Engineer: Which surface of the target, bacterial small ribosomal subunit protein bS6, does this minibinder cover?

The target sequence is: MNRAYELMVIIDADVADAENKVVVDRVEELIGAAGGELSSTDRWGRRKFAYLINHKAEGYYVVFEFTADPAKLDPMDRFLRLADEVVRHKLIRLPEAEAERRSLAAMAAED

The 90-residue starting design is: NSSESEEEERRSKKLQAKVLEDFLKEVENMSQEEILKEAKELLKKAKEIYKRYKGATSLVVNAELIIEGYEEHGIDQREVIKGFIEMLKQ

Predicted structure:
């Protein structure tokens, strides 16, 4: 039922810290709505792009590790595709062996 | 407590920095067309390893952005790659 995921989100670095926080909070909320449990939210920092991507010059990288019901993740994917503040995102489902290696929270969820 | 998670992330960042540093050395004297070909090989490598290291998905995303910059814009990405390595080492 629940599977383990890693999600990277690149947020427009020109938005205010409060708007950055809104994006991160919304992702965390949508993970919970997907029956999920957040294992980590890791802020990697800012990096200028060599060219404008979606008219953005710089990105702020955030990496989430979580479990969730794959059938309930479409709202999160839709949010990330449509949010003006989101430059890119990449969601990856982790193999079961890797999920076990990384997180006790994922194992506690009993898939 | 996420100290074990932070340690795995730090190790993954070091791996990613090493992969990118090796890429820069490999392409040091190549043309942009040759660098694009090597960047596509970098992407293949990144896809093989990202499922084994916490946060390695960023290597896939960054390899994709590097390819896009070279292929669609003809922009030398080497200075951008150096900047990303510095971010990973923070």
């Amino acid at each position: 039922m629940n599977r383990a995921y890693e999600l990277m989100v690149i947020i427009d670095a020109d938005v205010a810290d409060a708007e950055n926080k809104v994006v991160v909070d919304r992702v965390e909320e949508l993970i919970g709505a997907a029956g999920g449990e957040l294992s980590s939210t890791d802020r990697w920092g800012r990096r200028k792009f060599a060219y404008l991507i979606n008219h953005k010059a710089e990105g702020y990288y955030v990496v989430f590790e979580f479990t969730a019901d794959p059938a309930k993740l479409d709202p999160m994917d839709r949010f990330l595709r449509l949010a003006d503040e989101v430059v890119r995102h990449k969601l990856i489902r982790l193999p079961e062996a890797e999920a076990e290696r990384r997180s006790l929270a994922a194992m506690a969820a009993e898939d | 407590n996420s100290s074990e998670s932070e340690e795995e992330e730090r190790r993954s960042k070091k791996l990613q920095a090493k992969v990118l540093e090796d890429f820069l050395k490999e392409v040091e004297n190549m043309s942009q067309e040759e660098i694009l070909k090597e960047a596509k090989e970098l992407l293949k490598k990144a896809k093989e390893i990202y499922k084994r290291y916490k946060g390695a998905t960023s290597l896939v995303v960054n390899a994709e952005l590097i390819i896009e910059g070279y292929e669609e814009h003809g922009i030398d990405q080497r200075e951008v790659i150096k900047g990303f390595i510095e971010m990973l080492k923070q």

Analyst: It covers a face of the target's beta sheet, where Met8, Trp44 and Ile92 lie among the charged Glu6, Asp42 and Lys90, and reaches neighboring loops and a helix. Every structure here is computed, and every binding outcome is inferred from those models rather than measured.

Engineer: What happens with Y50A in the binder's second helix, plus T57V and S58A in its third?

Analyst: This variant is predicted to strengthen binding greatly and becomes the working design. Binder Val57 loses threonine's side-chain hydrogen bond to target Glu6, keeps the backbone one, and adds packing against target Met8 and Val63. Binder Ala58 touches the same residues as serine did, while Ala50 mostly gives up tyrosine's contact with target Ile92. A less polar center may suit this sheet, but the comparison cannot divide the credit.

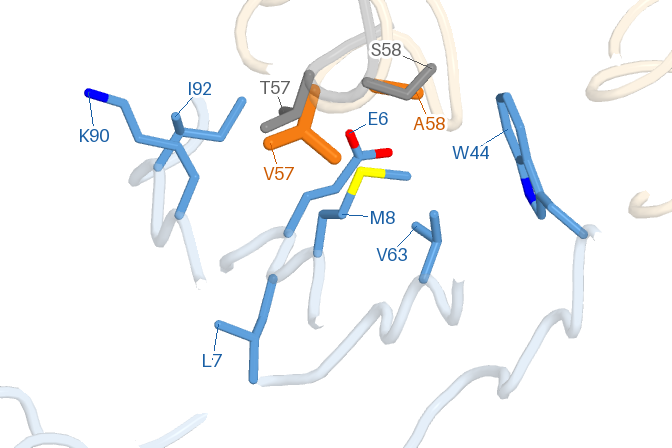
T57V and S58A, with old side chains gray and new ones orange, are shown near target Glu6, Met8, Trp44 and Ile92 in blue. Throughout, dashed lines are the polar contacts of just the one model drawn; some don't hold up in repeat predictions, and the text doesn't count them.

Engineer: How about V57H with V80M, in the fourth helix?

Analyst: The pair is strongly disfavored by the calculation. Binder His57 gains a hydrogen bond to target Glu6 but loses Met8 and Val63, while binder Met80 adds target Phe49 to its Ala50 contact. The bulky, polar histidine may fit poorly, though neither swap is isolated.

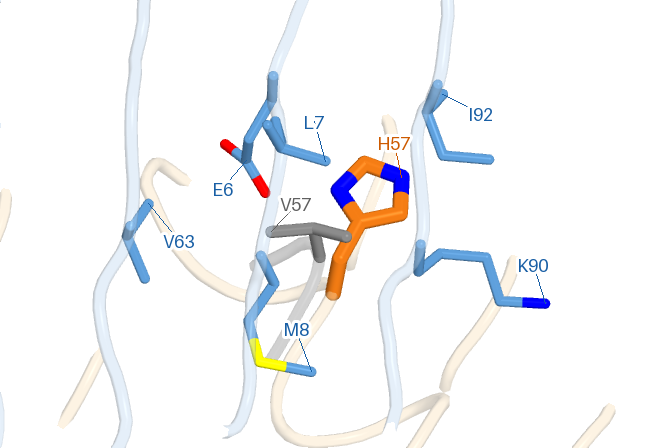
V57H is shown among target Glu6, Met8, Val63, Lys90 and Ile92.

Engineer: And reversing a charge in the second helix with K51E?

Analyst: Predicted affinity is essentially unchanged, so lysine stays. Either side chain rests against target Pro95, suggesting that this contact depends little on charge.

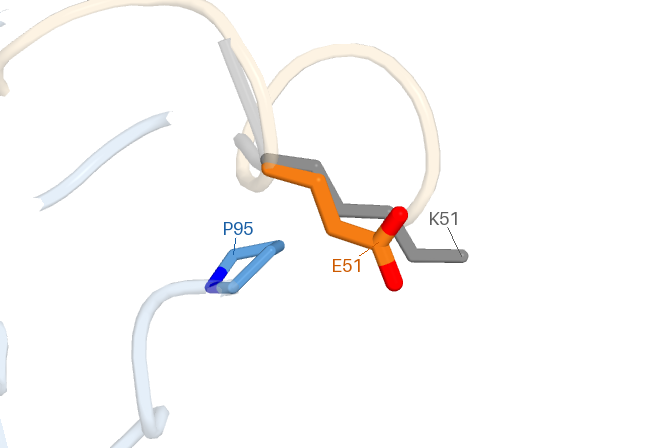
K51E is shown beside target Pro95.

Engineer: What does E9L do in the first helix?

Analyst: It is expected to enhance affinity and joins the working design. Binder Glu9 puts a negative charge beside target Asp42. Leucine still touches that aspartate but is neutral, which probably relieves repulsion.

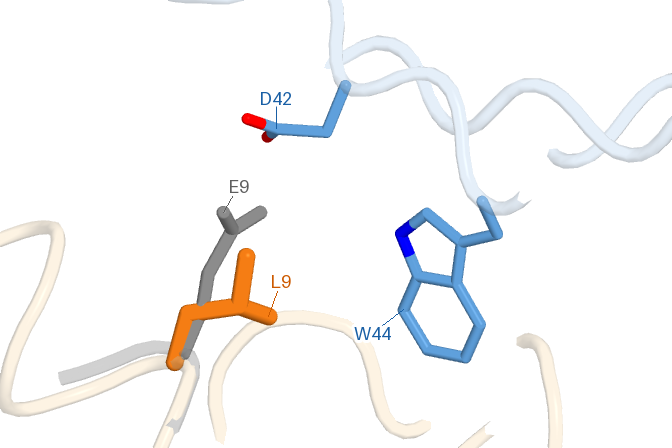
E9L is shown with target Asp42 and Trp44.

Engineer: What about K51M with G55V, in the loop before the third helix?

Analyst: Together they are predicted to weaken binding. Binder Met51 moves from target Pro95 to Ile92. Binder Val55 keeps the backbone hydrogen bond to target Glu6 and adds Trp44 and Val63 contacts, but the binder shifts and its Ala58 leaves target Met8. The loop may need glycine's small size, although either swap could be responsible.

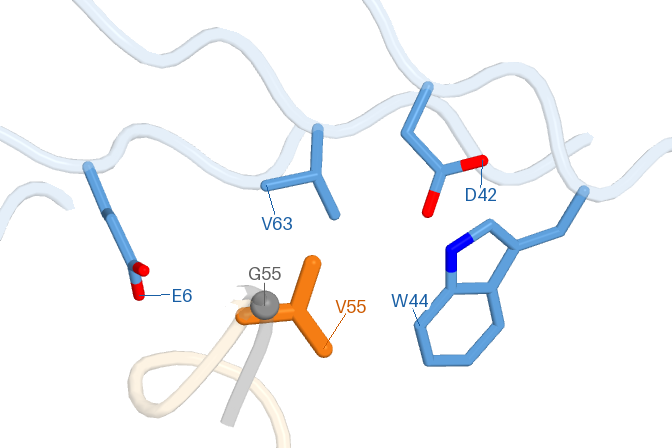
G55V is shown near target Glu6, Asp42, Trp44 and Val63.

Engineer: Suppose K51F comes with L88F, in the fourth helix?

Analyst: That variant is expected to be a weaker binder. The phenylalanines meet the same target residues as their predecessors, Pro95 and Trp44 respectively, and binder Glu68 gains contact with target Tyr51. These contacts do not explain the decline.

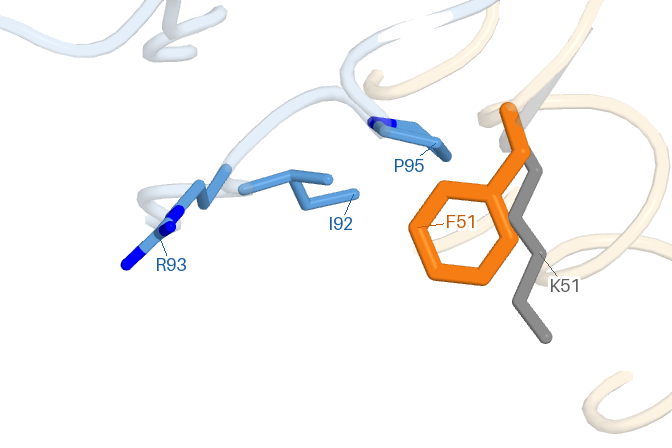
K51F is shown beside target Ile92, Arg93 and Pro95.

Engineer: How does V57S fare alongside the fourth-helix swap F84M?

Analyst: The combination is predicted to diminish binding. Binder Ser57 adds a hydrogen bond to target Glu6 but no longer reaches Met8, Val63 or Lys90. Binder Met84 trades target Trp44 and Tyr61 for Arg47. Lost packing on the sheet is a plausible cause, though the two effects are entangled.

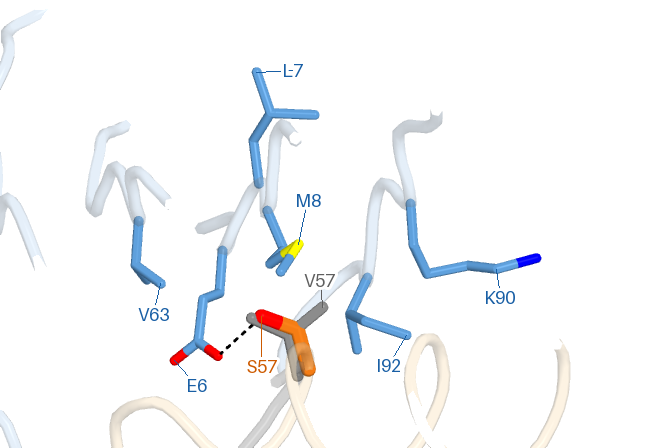
V57S is shown with target Glu6, Met8, Val63, Lys90 and Ile92.

Engineer: And F84Q alone?

Analyst: The calculation favors it, so it is carried forward. Binder Phe84 lies against target Trp44 and Tyr61, whereas glutamine only grazes target Ala50. Elsewhere, binder Lys54 gains a salt bridge to target Asp42 and binder Leu65 meets target Tyr51, but binder Met87 and Leu88 lose target Trp44. This mixed exchange offers no clear explanation.

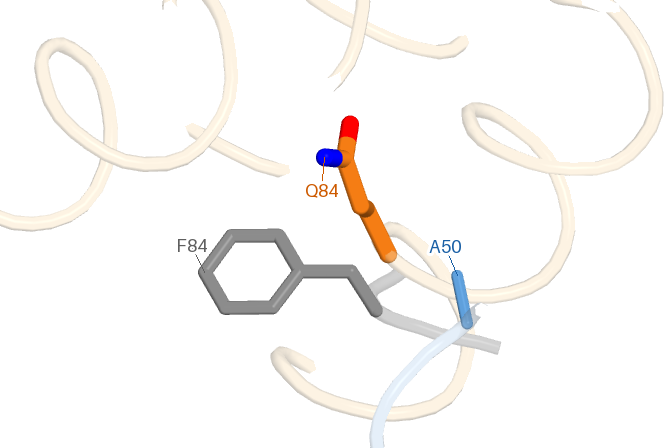
F84Q is shown near target Ala50, with the old binder laid onto the new pose.

Engineer: What comes of L65V in the third helix?

Analyst: Binding is predicted to hold about steady, and leucine remains. Valine preserves the backbone hydrogen bond and packing with target Tyr51 while exchanging target Ile53 for Arg88, apparently an even trade.

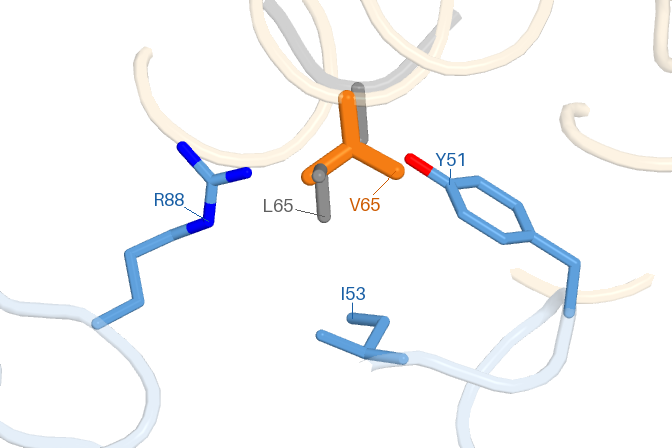
L65V is shown among target Tyr51, Ile53 and Arg88.

Engineer: What if V57S is paired with G83K, in the fourth helix?

Analyst: That is expected to reduce affinity sharply. Binder Ser57 hydrogen-bonds to target Glu6 but surrenders valine's contacts with Met8, Lys90 and Ile92. Binder Gly83 only brushes target Ala50, and lysine finds no lasting partner. The missing packing again looks costly, though lysine may contribute.

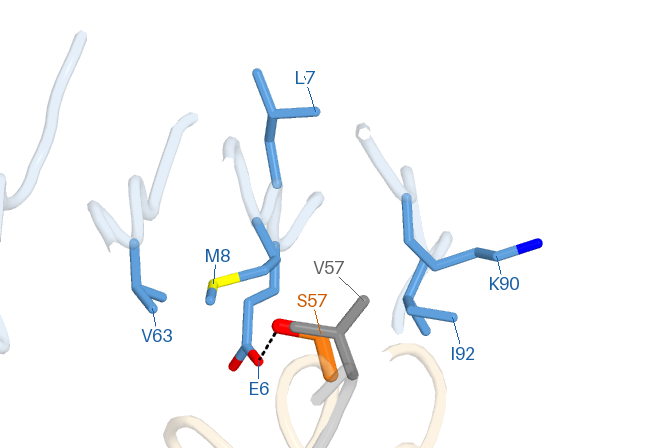
V57S is shown against target Glu6, Met8, Lys90 and Ile92.

Engineer: How about L9I, V57A and the loop swap I75V together?

Analyst: A much weaker binder is expected. Binder Ala57 loses target Met8 and Lys90, binder Ile9 keeps target Trp44 but loses Asp42, and binder Val75 lets go of target Tyr51. Alanine may be too small for its site, but all three swaps shed packing.

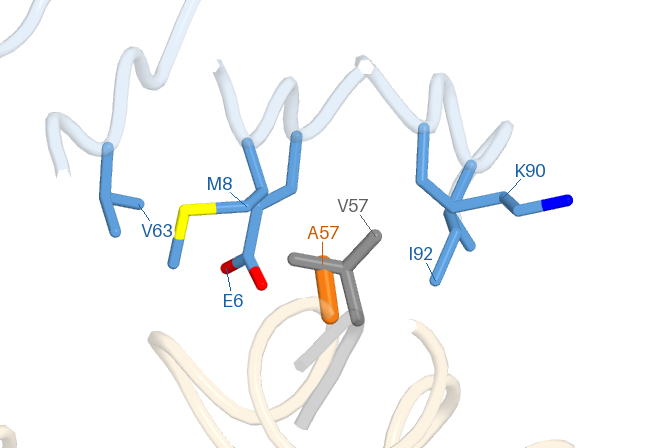
V57A is shown near target Glu6, Met8, Lys90 and Ile92.

Engineer: And V57T by itself?

Analyst: It is predicted to weaken binding greatly. Threonine has nearly valine's shape and still touches target Glu6, Met8, Lys90 and Ile92, even hydrogen-bonding to the glutamate. This swap isolates a hydroxyl replacing a methyl group, so burying the polar group probably costs more than its hydrogen bond repays.

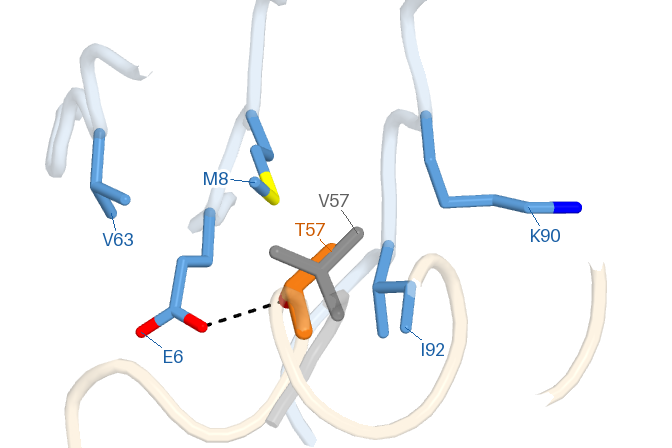
V57T is shown among target Glu6, Met8, Lys90 and Ile92.

Engineer: What about K47E, in the second helix, with A58V?

Analyst: This pair is predicted to boost binding, and both swaps enter the working design. Binder position 47 has no persistent target contact before or after. Binder Val58 keeps alanine's partners, target Met8 and Trp44, and binder Leu88 regains that tryptophan. Valine may fill the space better, but an effect of the charge reversal cannot be excluded.

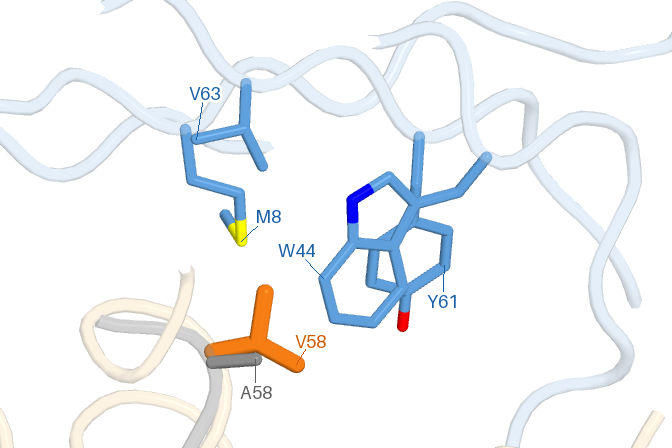
A58V is shown with target Met8, Trp44, Tyr61 and Val63.

Engineer: What does L88F do on its own?

Analyst: The calculation is indifferent, so leucine is retained. Both side chains lean on target Trp44, and the aromatic ring brings no evident advantage.

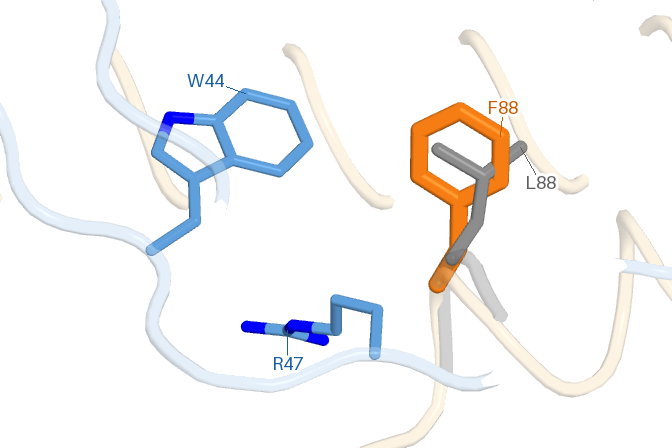
L88F is shown beside target Trp44 and Arg47.

Engineer: And A50D?

Analyst: Affinity is expected to be greatly reduced. Binder Ala50 lightly contacts target Ile92, Leu94 and Arg102, whereas aspartate brings a negative charge close to target Glu6. Binder Lys54 also loses its salt bridge to target Asp42. Repulsion from the glutamate is a likely cause.

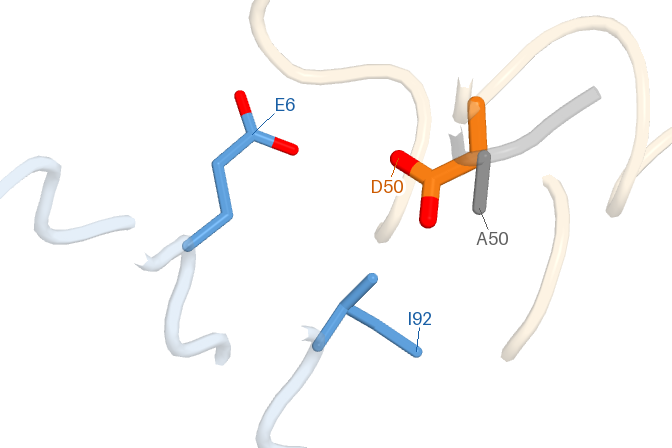
A50D is shown near target Glu6 and Ile92.

Engineer: How do L9R and K51R fare together?

Analyst: Little change in binding is predicted, and the working design stands. Binder Arg9 leaves target Trp44 but forms a salt bridge with Asp42 and a hydrogen bond with Ser40, while binder Arg51 stays on target Pro95. Binder Lys54 loses its salt bridges to target Asp42 and Glu65, perhaps offsetting the gains.

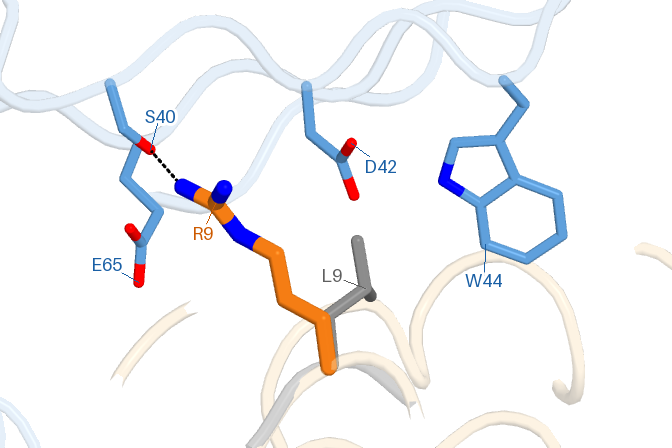
L9R is shown among target Ser40, Asp42, Trp44 and Glu65.

Engineer: Which design comes out best overall?

Analyst: The one carrying E9L, K47E, Y50A, T57V, S58V and F84Q relative to the start. It is expected to be a much stronger binder, and its interface is modelled with confidence.

Its sequence is: NSSESEEELRRSKKLQAKVLEDFLKEVENMSQEEILKEAKELLKKAEEIAKRYKGAVVLVVNAELIIEGYEEHGIDQREVIKGQIEMLKQ

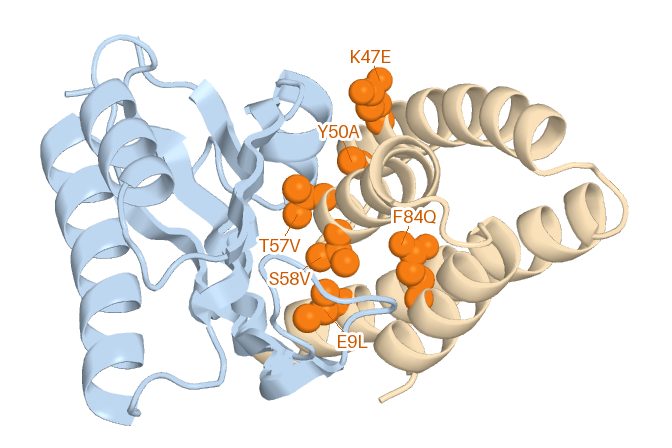
The whole final complex is shown with the target pale blue, the binder pale orange and side chains that differ from the start as orange spheres.

Engineer: So what does this target want from a binder?

Analyst: The predictions favor compact, nonpolar side chains over target Met8, Trp44 and Ile92. Binder Val57 has the clearest support, with Val58 and Val61 packing alongside. Near target Asp42, binder position 9 does better with leucine than glutamate, and arginine appears tolerated. At binder position 84, glutamine is preferred to phenylalanine.

Around that center, the model has binder Lys54 pairing with target Asp42 and Glu65, binder Glu64 and Glu68 with target Arg88, and binder Leu65 and Ile75 resting on target Tyr51. The predictions argue against polar or undersized residues at binder position 57, acidic ones at 9 and 50, and possibly bulk at 55. On this sheet, they favor a snug nonpolar fit over an extra hydrogen bond to target Glu6.